The target is an HTH cro/C1-type domain-containing protein.

Target sequence: MTADLKPIRNEADYDAALGEVGRLWGAKSGTLDGDRLDVLATLIDAYEAKHHPIDPPDPVEAIRFRMEQQGLTRKDLEPMIGPRNRVADVLNRKRGLSIDMIRQLHDGLGISAEVLIRPSRMDKVA

Starting minibinder: MKEKLYYVYAIFEPRKEDGRKPIFLPLGRVPESKVERQKERLRRRAFREKKKGYDVARIEAEPAN

This is the structural model for those sequences.
């Protein structure tokens, strides 16, 4: 066994690691190749977080985008958020998401909870 | 001259029909030049979601506002 892990310190290492993930794609969980794929993905994610950051999605942006994809209206959000005025406040960034709202939005719209728990930009100033 | 932004995301579907809903996972707005790299990030995420019983249904990039 010679497929030892290497640190990712620069773009060349990063590109090589991406290629190796491509070769290992489809490996079953619990196999040596599956374990190697899992570790490589973790190393790549760490490098990307440091050297290739992206602006994470705001929960309101994610909700609005998902509504558009599914053809939903604000009324369709009421079972997940509450009365019409509360839905408007959330979408207009005047009210944050409670834990109950996050759970309901995750269950109802499928939005990953990790996105919904992120800090939301708040437009509380009139 | 101004680089266009794309909203990059994945949809994961439960492998078993046990009442779980599909998962929508956005990475956010990314420059056009980085879209393919961000799609690769979602492909790697799909491997980890497979361990949780989800298969990737699609990975998309759509123009963002």
């Amino acid at each position: 066994m010679t497929a030892d892990l290497k640190p990712i310190r620069n773009e060349a290492d990063y590109d090589a690691a991406l290629g190796e993930v491509g070769r290992l794609w489809g490996a079953k969980s619990g196999t040596l190749d599956g374990d190697r794929l899992d570790v490589l993905a973790t190393l790549i994610d760490a490098y990307e977080a440091k050297h290739h950051p992206i602006d994470p999605p705001d929960p309101v942006e994610a909700i609005r985008f998902r509504m558009e994809q599914q053809g939903l209206t604000r009324k369709d959000l009421e079972p997940m958020i509450g009365p019409r005025n509360r839905v408007a406040d959330v979408l207009n960034r005047k009210r944050g998401l409670s834990i109950d709202m996050i759970r309901q939005l995750h269950d109802g719209l499928g939005i990953s909870a990790e996105v919904l728990i992120r800090p939301s930009r708040m437009d509380k100033v009139a | 001259m101004k680089e266009k932004l794309y909203y990059v995301y994945a949809i994961f579907e439960p492998r078993k029909e046990d009442g779980r809903k599909p998962i929508f996972l956005p990475l956010g707005r990314v420059p056009e030049s980085k879209v393919e790299r961000q799609k690769e990030r979602l492909r790697r995420r799909a491997f980890r979601e497979k361990k949780k019983g989800y298969d990737v249904a699609r990975i998309e990039a759509e123009p963002a506002n």

All structures and outcomes here are computed predictions, and none has been tested experimentally.

The first mutant, Y9V+F47V, scores far below the starting design. The binder's Y9, on strand 1, lies against target F65 and hydrogen-bonds to Q69, while its F47, on the helix, nestles among target W25, G34, L37 and D38. With both valines, the model cannot place the binder reliably. Lost aromatic surface is a likely cause, though neither change can be blamed alone.

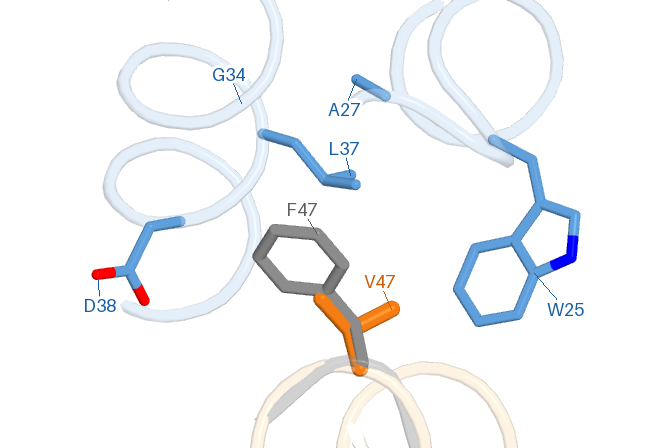
F47V is overlaid on the starting pose near target W25, L37 and D38, with the old side chain gray, the new one orange and target residues blue. The close-ups each come from a single predicted structure, whose polar contacts are dashed; only those that persist from model to model count as bonds in the text.

F47Y scores level with the starting design, which remains the parent. The tyrosine hydrogen-bonds to the backbone of target A27 but keeps only L37 of its packing partners, so the gain and losses may cancel.

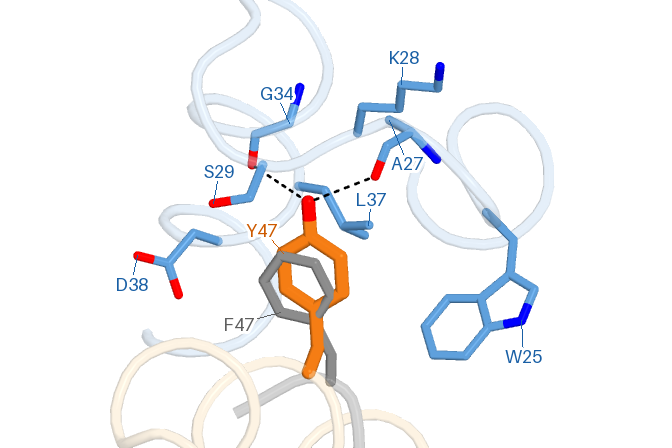
F47Y is shown with target W25, A27, G34, L37 and D38.

With Y7F+F24W, predicted binding is stronger, and this mutant becomes the parent. Binder F7 still touches target F65 and adds P57. On strand 2, binder W24 keeps the packing against target F65, R66 and I111 and the backbone hydrogen bonds to G110 and S112. It also reaches target A62 and Q69, hydrogen-bonding to the latter. The larger indole plausibly fills this site better, but the pair shares the credit.

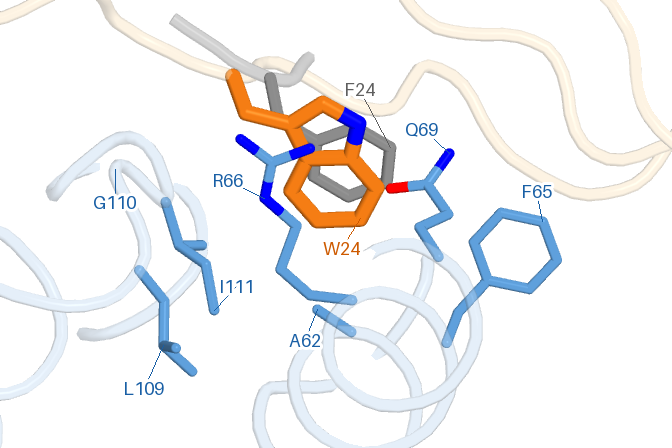
F24W is shown among target A62, F65, R66, Q69 and I111.

P26V is far less likely to bind than the new parent, by the model. The binder's proline, on strand 2, rests against target P57 and V115, whereas the mutant has no dependable binding arrangement. Valine is also hydrophobic, so proline's ring shape or its restriction of the backbone may be what counts.

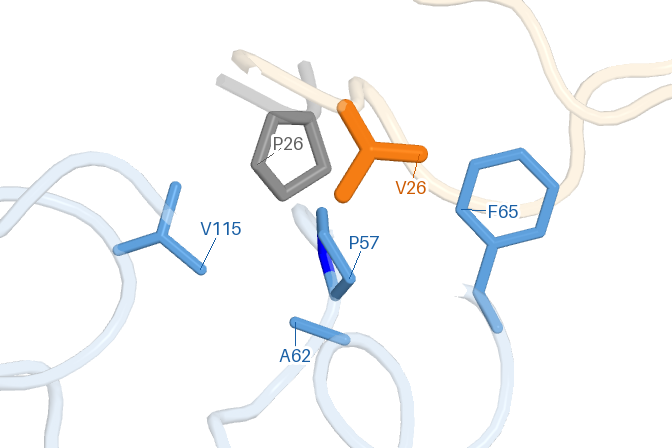
P26V appears beside target P57, F65 and V115.

W24D makes predicted binding much weaker. The model no longer settles on a trustworthy complex. Aspartate cannot cover the surface that tryptophan meets on target A62, F65 and I111, and burying its charge is probably costly, even with target R66 nearby.

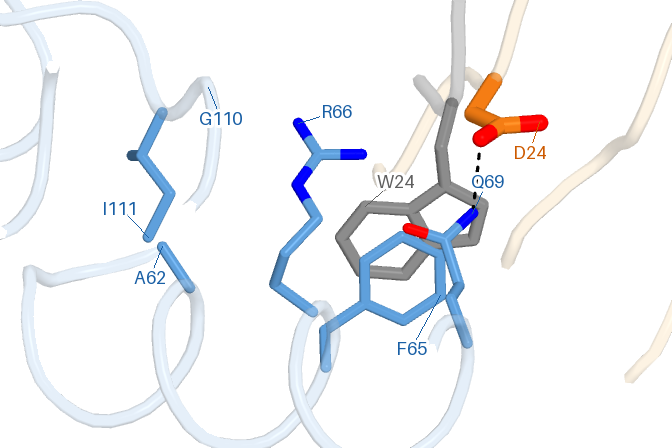
W24D is drawn with target A62, F65, R66 and I111.

F47Y, now on the Y7F+F24W parent, leaves the score about where it was. Either ring contacts target W25, L37 and D38, and this time the tyrosine hydrogen-bonds to the backbone of target G34. That bond may only repay the cost of taking the hydroxyl out of water. The binder keeps F47.

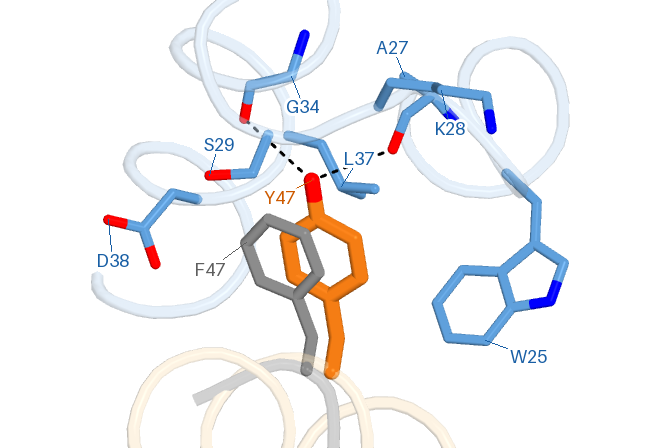
F47Y is seen next to target W25, G34, L37 and D38.

By the score, P26E is far inferior to the parent. As with valine, the binder's placement becomes uncertain. A carboxylate is a poor chemical match for target P57 and V115, but the two results together suggest that losing proline is itself the problem.

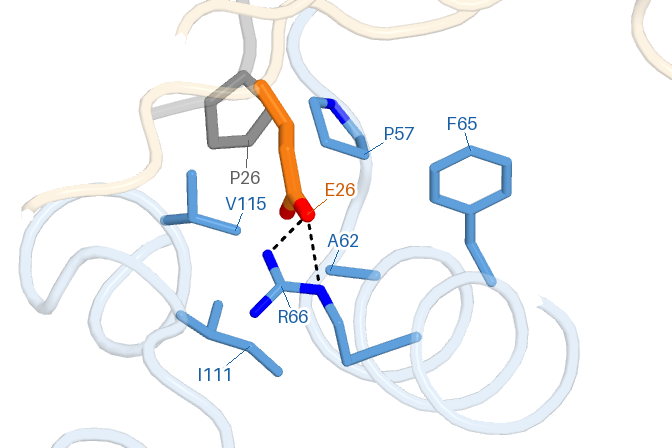
P26E is shown with target P57, I111 and V115.

F7V+E62V scores below the parent. Binder V7 holds on to target F65 but no longer reaches P57. On strand 3, binder E62 also leans on target F65, while V62 finds no lasting partner. Binder R29 loses its packing against target E61 too. Thinner coverage around target F65 could explain the drop, although the changes cannot be separated.

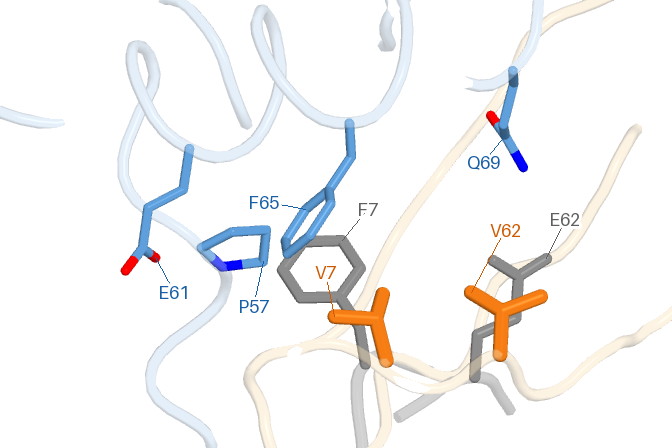
F7V+E62V is drawn with target P57, E61, F65 and Q69.

For R44W, predicted binding is weaker. From the binder's helix, R44 lies along target A41 and I44 and forms salt bridges to D45 and E48. Tryptophan instead meets target V21, W25, L37 and A41. Contacts shift elsewhere as well, bringing binder E49 close to the like-charged target E114. The new hydrophobic contacts apparently do not make up for the lost charge pairing.

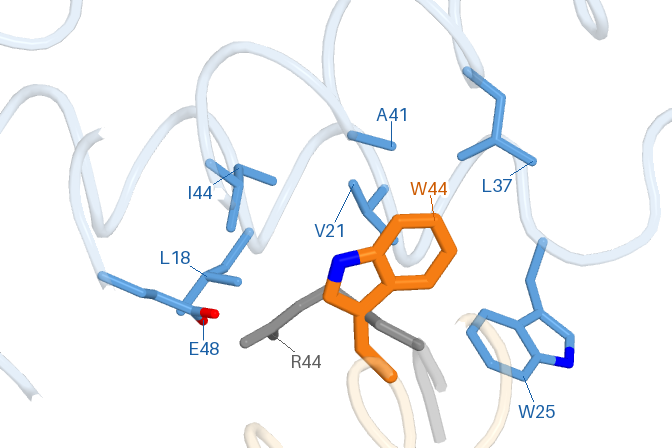
R44W appears among target V21, W25, L37, A41, I44 and E48.

K51Y is about as likely to bind as the parent, by the model, and is not kept. The lysine's salt bridge to target D38 gives way to tyrosine hydrogen bonds with target S112 and E114. Binder K50 also pairs with target E114, while binder R41 lets go of target H52 and I54. It looks like an even trade.

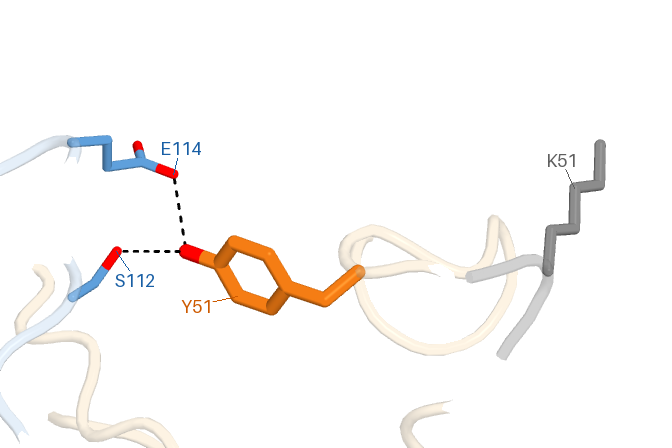
K51Y is shown near target S112 and E114, with the old binder overlaid on the new pose.

R41K scores above the parent and is carried forward. The arginine forms a salt bridge with target E48, touches I54 and hydrogen-bonds to the H52 backbone, whereas lysine only grazes E48. Elsewhere, binder K34 gains contact with target I54, binder R37 hydrogen-bonds to target Y14, and binder F47 meets target G34. The local contacts do not explain the gain, but perhaps the smaller side chain lets the helix seat better.

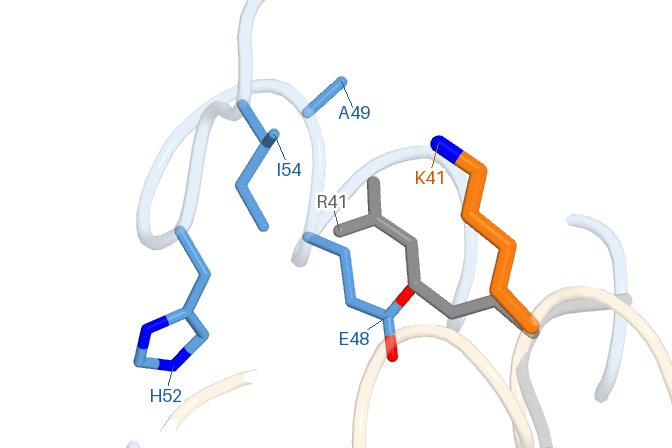
R41K is drawn beside target E48, H52 and I54.

R58K is superior by the score and becomes the parent in turn. Neither arginine nor lysine at this strand 3 position touches the target consistently, so the contacts offer no explanation.

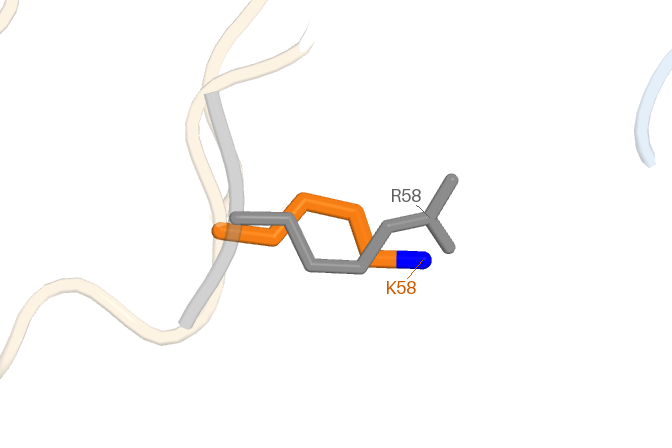
R58K is shown with no target residue close enough to draw.

The F7R+L25I mutant scores far below this parent. Binder R7 stays against target F65 but exchanges the phenylalanine's packing on target E61 for a salt bridge to E68. On strand 2, binder L25 lies against target S112 and E114, while isoleucine merely brushes S112. Either loss of packing could be responsible, and the new salt bridge does not appear to compensate.

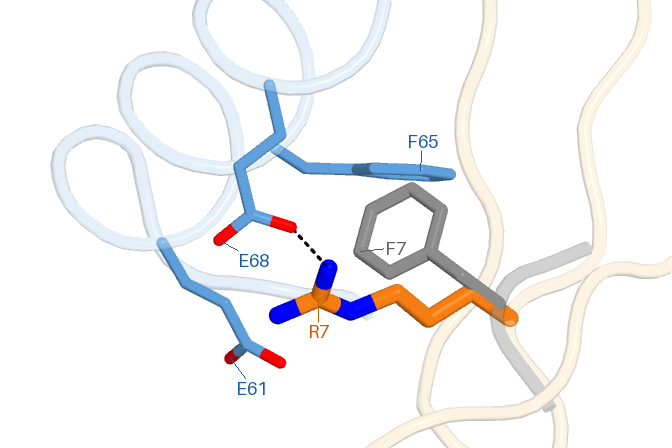
F7R appears with target E61, F65 and E68.

Predicted binding is far weaker with W24Y. Tyrosine preserves the hydrogen bond to target Q69, the backbone pairing with G110 and S112, and contact with R66 and I111, but it loses A62 and F65. This suggests that the Q69 bond is not enough without the indole's nonpolar coverage.

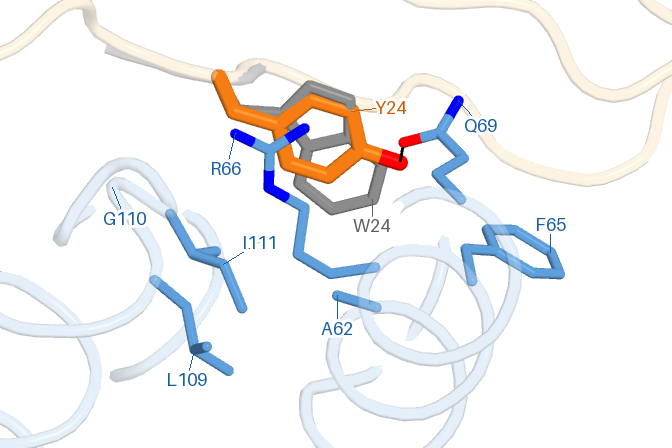
W24Y is shown among target A62, F65, R66, Q69 and I111.

W24F, which restores the starting residue, scores below the parent. Phenylalanine retains target F65, R66, I111 and the backbone pairing, but gives up A62 and Q69. This single change shows that tryptophan contributes in its own right in this background. The drop is smaller than with tyrosine, possibly because phenylalanine stays on target F65 and has no hydroxyl to accommodate.

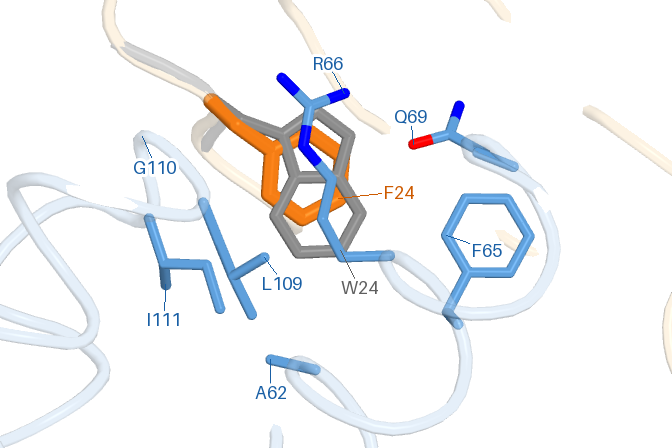
W24F is drawn with target A62, F65, R66, Q69 and I111.

I23S makes no real difference to the score, so the parent stands. On strand 2, the isoleucine rests against target S112, while serine only skims G110 and S112. Hydrophobic bulk seems dispensable here.

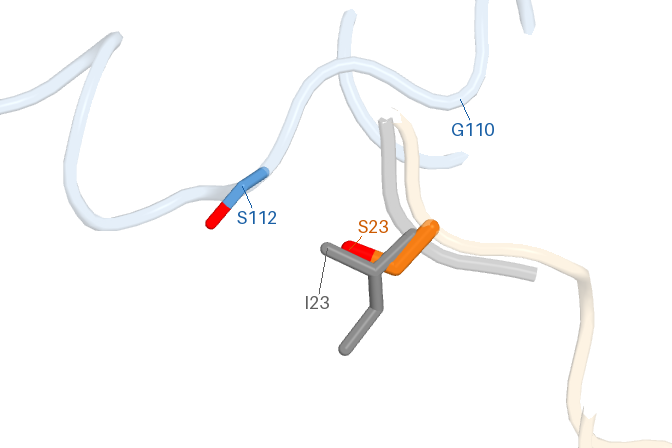
I23S appears beside target G110 and S112.

The best design overall is Y7F+F24W+R41K+R58K, which scores far above the start and has a confidently predicted interface.

Final sequence: MKEKLYFVYAIFEPRKEDGRKPIWLPLGRVPESKVERQKEKLRRRAFREKKKGYDVAKIEAEPAN

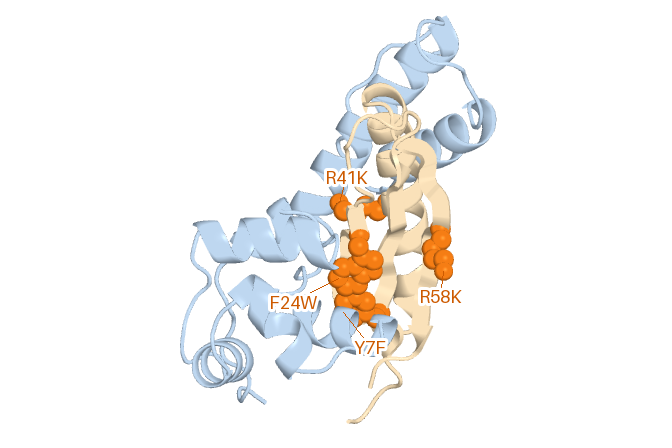
The whole final complex is shown with the target pale blue, the binder pale orange and the side chains that differ from the start as orange spheres.

Against this target, the predictions favor a binder whose strand 2 pairs with the backbone of target G110 and S112. Binder position 24 does best as tryptophan, covering target A62, F65, R66 and I111 and bonding to Q69. Phenylalanine there scores lower, and tyrosine or aspartate far lower. Binder position 26 favors proline against target P57 and V115, with valine and glutamate both to be avoided. Aromatic residues at binder positions 7 and 9 look worth keeping, though that evidence comes only from paired changes.

On the binder's helix, the predictions favor arginine over tryptophan at 44, facing the acidic target D45 and E48, and accept phenylalanine or tyrosine at 47, against target L37. Lysine is preferred to arginine at binder positions 41 and 58, for reasons the contacts leave open, while 23 tolerates serine and 51 tolerates tyrosine. Avoid giving up aromatic packing around target F65, since a hydrogen bond or salt bridge nearby does not appear to replace it.